The starting design was a 65-residue helical minibinder set against a SnoaL-like domain-containing protein from Actinomycetes.

Target sequence: MEEPITPSDLRTHPGHTPDDAEIHRHIGKLVDGLRAKDLDVLKRLYTPDVVSFDIEPPLRHVGIAAKLENWARVFLAFETVDYELRDLTFAIGGEVAFGHAYGRLSGVLRGGTRTSGMWVRVTFGMRKIDDTWLIAHDQVSVPLDIMSGRGVVDLEP

Starting binder sequence: SELKEKLIEAAEDGDNEKVEEILKEYLEENKDSDSKEYQDAKILLRPIRMFGAPLSAKDIEAIMQ

Modelled complex:
């Protein structure tokens, strides 16, 4: 006789675990922190040694200080910032997770020019450290048209 | 300043590519500067590079003040 399946075994479903909910809340804090231009909130969301690949040069930013400096320059140019993520999903294994979404940062420049932004692909690598999920890696990109050498910036999710 | 005047003139002409060119040339020619003007140039370049945003003369004035 095979062991019976218990109700608790049937309740565990990929994408609906407590870790999945916590990771989504963590990314929600990222969205809120960007909209508030709150560097202190943003600092707490990442590992100290985060590796970040931004849409533009340089090739990489390593460490939370470099990442915050990059965001500070963005915030100094903008009167207001908005940020949207769509289709956020994660695969979780133990104390490691990876996920992806589409993101769009927009806002109003200090002189009043409104920018609608563009949709980028976002990839997150997360680690659970001391019972807390943190972003250890992120990347943003657009597709590249090899023939022209141009990023394709007008695609939508 | 001379940089600011060049940027505003290009922006008033609607020449977004020229605004970016002026900023990039300035930053190359003035590497290792710690001046406010150098930092302002770096700030101005971010929206162009991140969003392709056209900078108005008002944006340049507001950021470089």

The binder met the target through its third and fourth helices. On helix 3, R46 formed salt bridges with the target's D54 and E56, while I43, P47 and F51 covered a hydrophobic patch that included the target's A77, F78, L105 and L109. On helix 4, D59 hydrogen-bonded to the target loop running from G111 to T113.

All structures and effects on binding described here are a computer model's estimates, not measurements.

## Trial 1: K18R

The mutation K18R replaced a lysine on binder helix 2 that had no lasting contact with the target. The predicted interaction was essentially undisturbed. The arginine also stayed out of the interface, which probably explains why it mattered so little, and the starting design was retained.

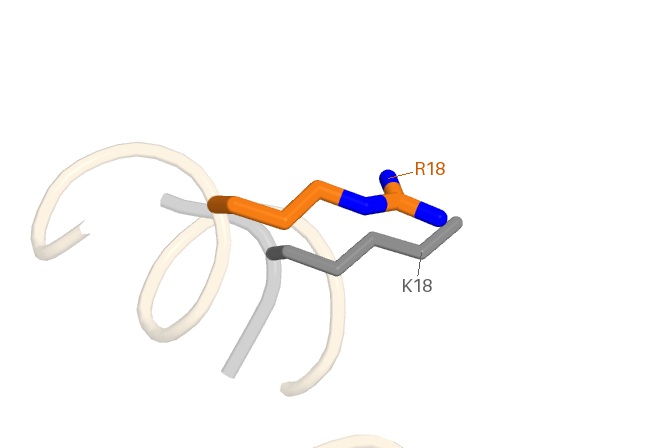
K18R, with the old side chain gray and the new one orange; target residues, blue in close-ups, are too distant to appear. The close-ups each come from a single predicted structure, whose polar contacts are dashed; the text goes by what most predictions agree on, which may be fewer bonds.

## Trial 2: M50I, D59Q and A62E

On helix 3, M50I changed a methionine that grazed the target's E56, V74 and M118. On helix 4, D59Q replaced the aspartate bonded to the target's G111–T113 loop, and A62E an alanine resting on the target's R110. Predicted affinity fell far below that of the starting design. The variant could not be placed reliably and was dropped. Losing a carboxylate suited to the loop's backbone amides may have hurt, but no single mutation could be blamed.

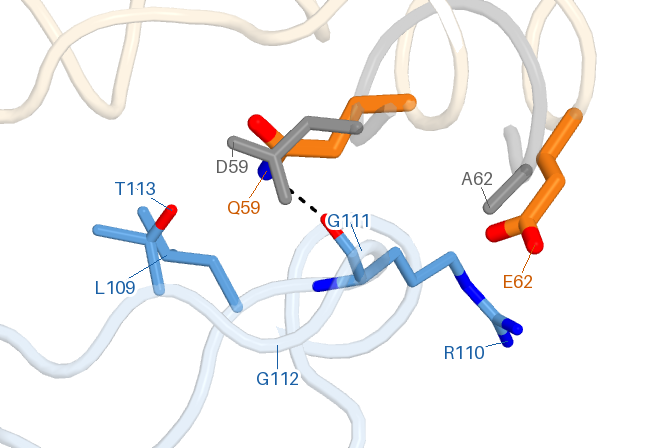
D59Q and A62E beside target residues L109 to T113.

## Trial 3: I43Y, P54Y and D59Y

Tyrosines replaced I43, which lay against the target's L76 and A77, P54, a loop residue skimming the target's T113, and D59, the partner of the target's G111–T113 loop. With these in place, the binder was expected to bind far worse. No dependable pose emerged, and the mutations were discarded. The bulky rings may have crowded the interface, and the aspartate was again missing.

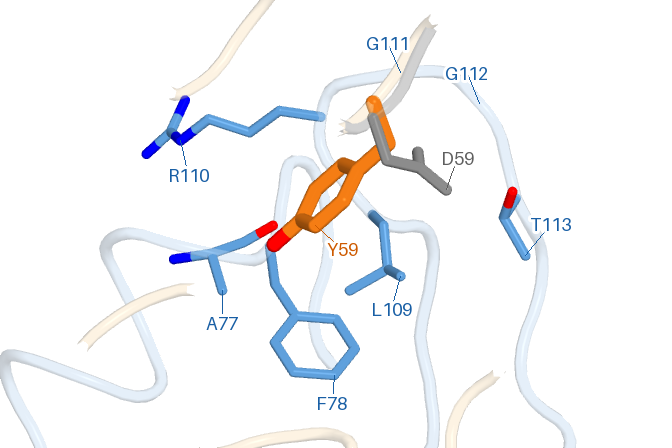
D59Y, with the variant laid onto the earlier design's pose, near target residues A77, F78 and L109 to T113.

## Trial 4: I63L

I63L altered a helix 4 residue that sat against the target's A77 and R110. This mutation undermined the modelled interaction and was not kept. Leucine still reached A77 but no longer R110, and the binder's K42 drew away from the target's R73. Since leucine and isoleucine are equal in size, the shape of the side chain probably mattered here.

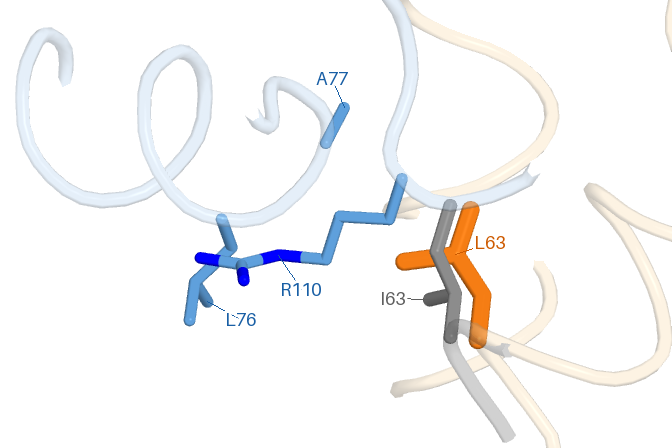
I63L with target residues L76, A77 and R110.

## Trial 5: P47A

P47A removed a proline within helix 3 that touched the target's A77 and L109. The variant's predicted affinity increased, making it the best design so far. Alanine kept only the L109 contact, but the backbone of the binder's F51 now hydrogen-bonded to the backbone of the target's S116 and G117. The binder's K42 left the like-charged target R73, while R46 lost its salt bridge to the target's D54. Proline distorts helices, so its removal may have let the end of helix 3 settle against the target.

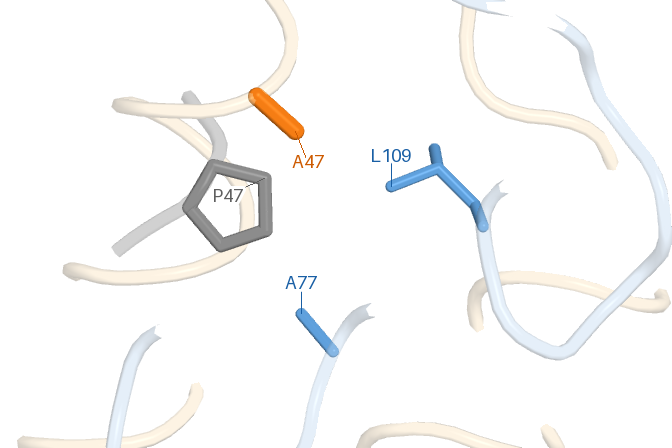
P47A with target residues A77 and L109.

## Trial 6: I43S, F51L and P54E

With P47A carried forward, I43S shortened a residue lying on the target's R73 and A77, F51L removed a ring nestled among the target's V74, F78, L105 and T115, and P54E replaced the loop proline near the target's T113. The resulting binder was predicted to bind far better and became the best design so far, with all three mutations kept.

S43 and E54 made only glancing contact. L51 rested on the target's F78, T115 and G117, preserved the backbone pairing and added a hydrogen bond from its backbone to S116, while the binder's A53 eased off T115. A closer backbone fit or a freer loop might have helped, but the credit could not be divided.

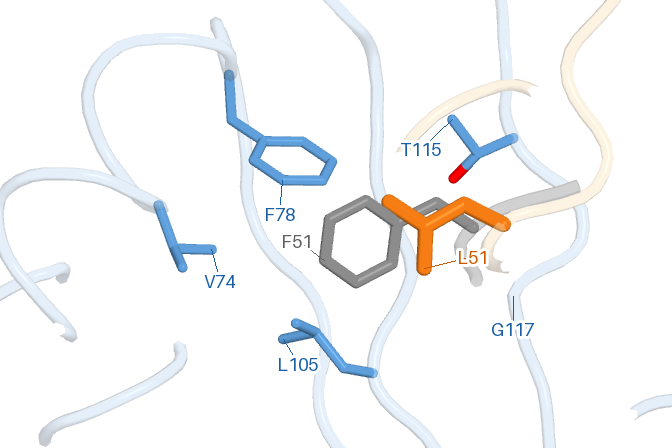
F51L among target residues V74, F78, L105, T115 and G117.

## Trial 7: E21A, K42Q and R46F

E21A on helix 2 and K42Q on helix 3 changed residues with no steady target partner, while R46F replaced the arginine salt-bridged to the target's E56. Together they weakened the computed interaction and were set aside. F46 lay against the target's I55 and E56, and Q42 brushed E56. The binder's Q39, M50 and L51 gained contacts with the target's R73, V153 and M118, respectively, but this packing apparently could not replace the charge pair.

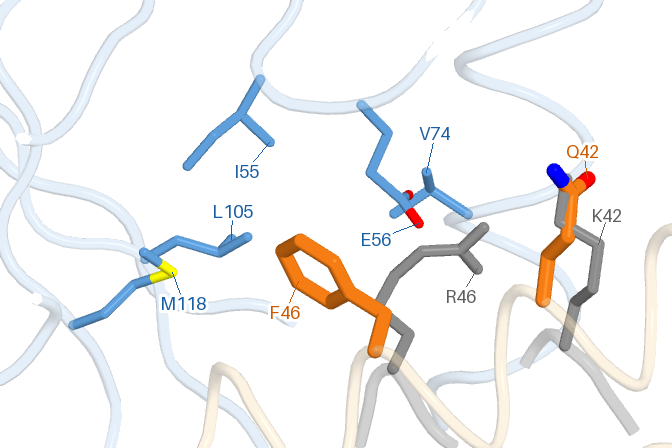
R46F and K42Q with target residues I55, E56, V74, L105 and M118.

## Trial 8: K18R, K42Q and R46F

K42Q and R46F were now combined with the remote K18R, so R46, paired with the target's E56, was again the only interface residue replaced. Predicted affinity decreased relative to the best design so far, which stayed unchanged. F46 packed as before, and Q42 found no stable partner. The similar outcomes pointed to the shared mutations, most plausibly R46F, though it was not tested alone.

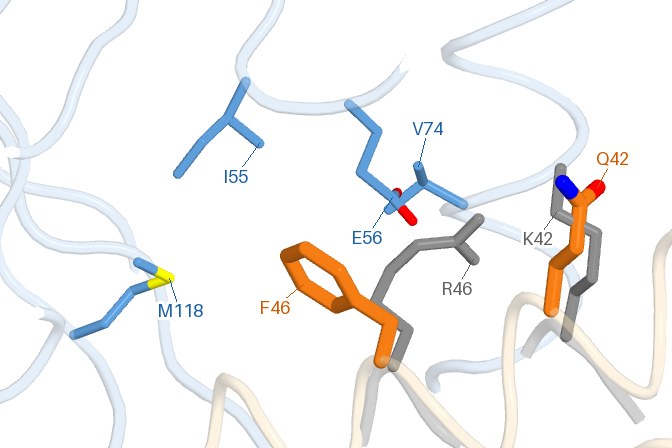
R46F and K42Q with target residues I55, E56, V74 and M118.

## Trial 9: K58D

K58D reversed the charge of a helix 4 residue leaning on the target's G111. With it, the binder was expected to bind about as well, and lysine was retained. Aspartate made the same contact, suggesting that resting against this glycine did not depend on charge.

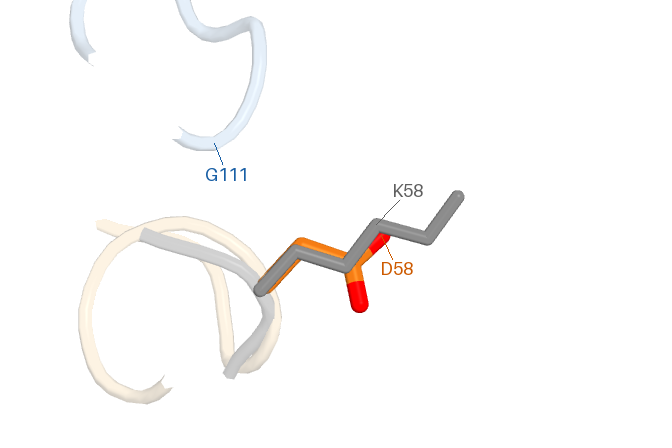
K58D beside target residue G111.

## Trial 10: S43N, R46K and G52A

S43N changed a serine lightly touching the target's R73 and A77, R46K the partner of the target's E56, and G52A a loop glycine skirting the target's S116. These mutations severely undermined the predicted interaction and were not adopted. Yet K46 kept the salt bridge, N43 hydrogen-bonded to the backbone of R73, and A52 still skirted S116. The binder's Q39 gained contact with R73 as its M50 lost E56. The contacts did not explain so large a drop; perhaps the loop needed glycine's flexibility, or lysine imitated arginine poorly.

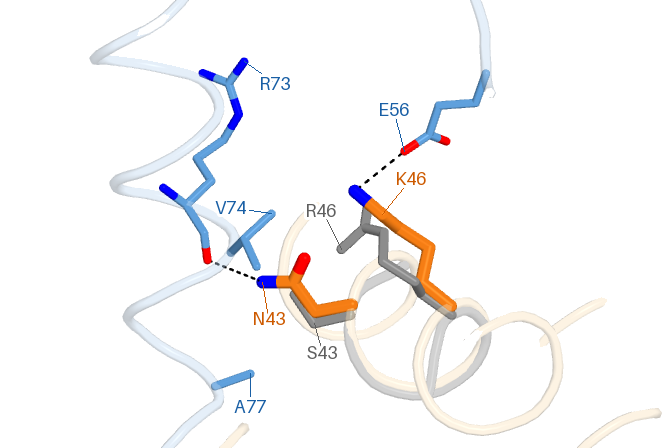
R46K and S43N with target residues E56, R73, V74 and A77.

## Trial 11: K18R

K18R was tried alone on the best design so far, where the lysine still lay away from the target. Computed affinity roughly matched that design's, and the mutation was not carried forward. Arginine again found no partner, as expected outside the interface.

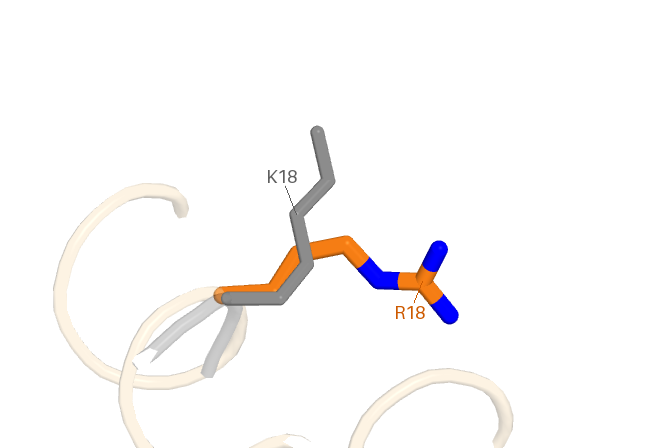
K18R, with no target residue near enough to be drawn.

## Trial 12: G52Q, A53S and L55V

G52Q, A53S and L55V reworked the binder loop between helices 3 and 4, where the old residues had only faint contact with the target's L109, T113, T115 and S116. This binder was predicted to bind worse, so the old loop stayed. Q52 nevertheless hydrogen-bonded to the target's S116, G117 and V153, S53 pressed on T115, and V55 remained at the edge of L109. Glycine can adopt backbone angles that strain other residues, and such a cost may have outweighed the new bonds, though G52Q was not isolated.

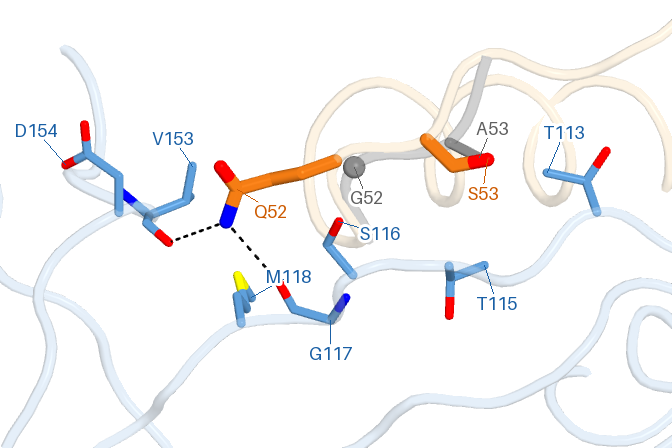
G52Q and A53S with target residues including T115, S116, G117 and V153.

## Trial 13: I63W

I63W put a large aromatic group where isoleucine rested on the target's A77. Due to this mutation, the modelled interaction was greatly weakened, and isoleucine stayed. Tryptophan reached both A77 and the target's L109, but the binder's A47 lost its own hold on L109. The ring probably wedged the surfaces apart, which, together with I63L, suggested a site sensitive to both size and shape.

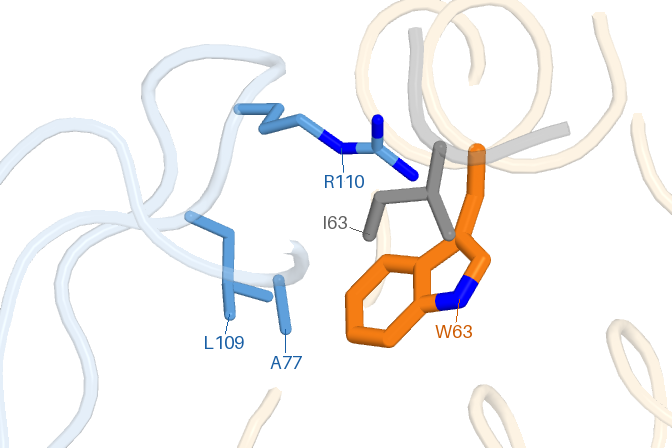
I63W with target residues A77, L109 and R110.

## Trial 14: K58Q

K58Q neutralized the lysine lying against the target's G111. The variant's predicted affinity was about level with the best design so far, which was retained. Glutamine touched G111 just as lysine and aspartate had, further evidence that charge mattered little here.

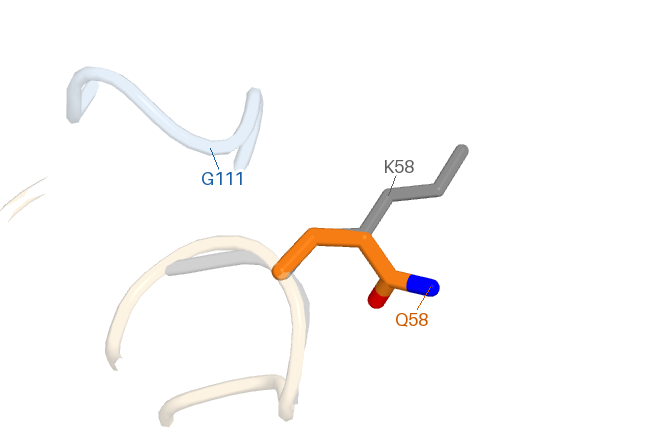
K58Q beside target residue G111.

## Trial 15: L51Y

L51Y returned a ring to the end of helix 3, where leucine contacted the target's F78, T115 and G117. With tyrosine in place, the binder was expected to bind much the same, and leucine was kept. Y51 lay on the target's F78, L105 and T115 and maintained the backbone bonds to S116 and G117, while the binder's M50 gained a backbone bond to the target's M118. Either side chain seemed to suit this patch, which cautioned against crediting trial 6 simply to the loss of a ring.

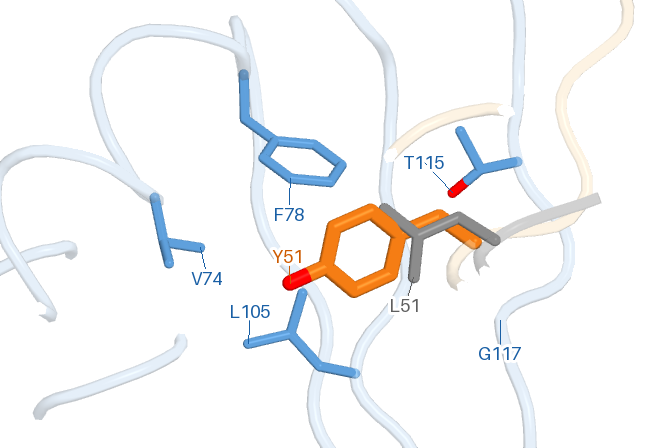
L51Y among target residues V74, F78, L105, T115 and G117.

## Trial 16: E54D, L55F and A62S

E54D and L55F altered loop residues that grazed the target's T113 and L109, respectively, and A62S added a hydroxyl where helix 4 met the target's R110. The combination sharply undermined the predicted interaction and was discarded. With no trustworthy pose, there were no contacts to explain the loss, although crowding by the phenylalanine was one possibility.

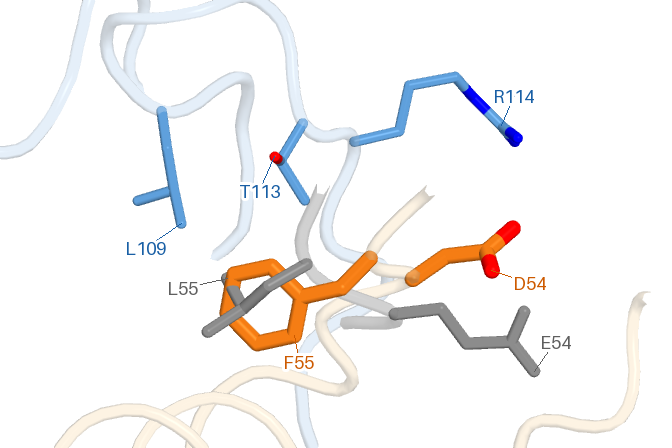
E54D and L55F with target residues L109, T113 and R114.

## Trial 17: M50D

M50D introduced a negative charge on helix 3, where methionine nestled against the target's I55, E56 and M118. Predicted affinity dropped far below that of the best design so far, so methionine remained. D50 still touched M118 but lost I55 and sat close to the like-charged E56. The binder's R46 switched its salt bridge from E56 to the target's D54, and L51 lost its backbone pairing with the target's S116. Repulsion and lost hydrophobic packing likely unsettled the neighbouring contacts.

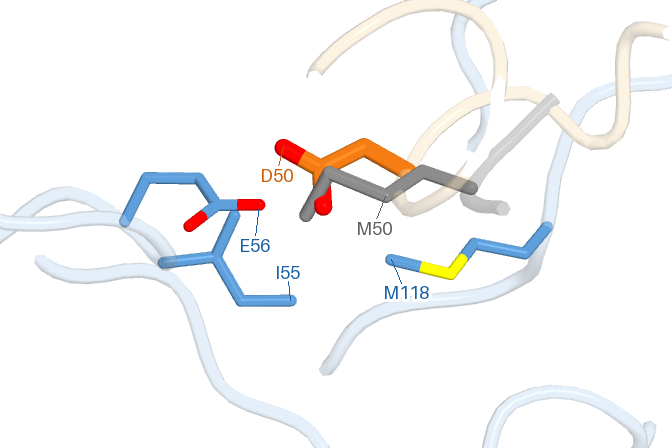
M50D with target residues I55, E56 and M118.

## Trial 18: R46D

R46D reversed the charge of the arginine paired with the target's E56. With this mutation, the binder was predicted to bind far worse, and it was not kept. D46 formed a salt bridge with the target's R73 but lay near the negative E56. The binder's S43 bonded to the backbone of R73, while K42 came close to its positive charge. The new bonds apparently could not offset these repulsions and the loss of the original pair.

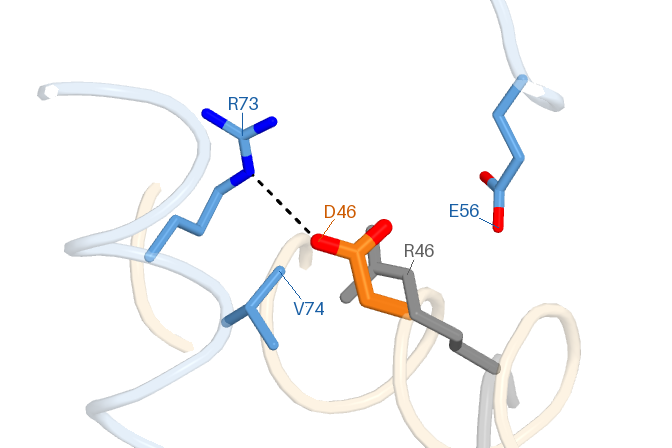
R46D with target residues E56, R73 and V74.

## The resulting design

The best design overall came from trial 6. It carried I43S, P47A, F51L and P54E, had a confidently modelled interface, and was predicted to bind far better than the start.

Final binder sequence: SELKEKLIEAAEDGDNEKVEEILKEYLEENKDSDSKEYQDAKSLLRAIRMLGAELSAKDIEAIMQ

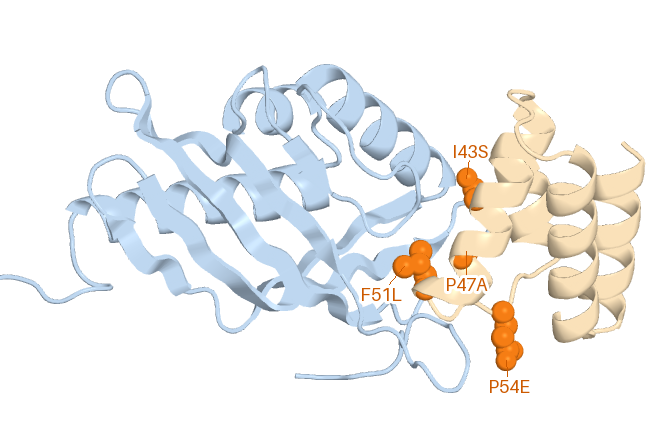
The whole final complex, with the target pale blue, the binder pale orange and the side chains that differ from the start as orange spheres.

On binder helix 3, the predictions favor arginine at 46 facing the target's E56, alanine over proline at 47 against the target's L109, and a hydrophobic methionine at 50 on the target's I55 and M118. Position 51 takes leucine or tyrosine, covering the target's F78 while its backbone pairs with S116 and G117. S43 and E54 are favored as part of a set with L51.

On helix 4, they favor isoleucine at 63 against the target's A77. They also support keeping D59 on the target's G111–T113 loop, A62 against the target's R110 and G52 in the binder's loop, although these were changed only alongside other residues. Binder positions 18 and 58 tolerated every substitution tried.

The changes to avoid are an acidic residue at 46 or 50, leucine or tryptophan at 63 and, less certainly, phenylalanine at 46 or extra bulk in the connecting loop. Added contacts alone are a poor guide, since several variants gained them and were still predicted to bind worse.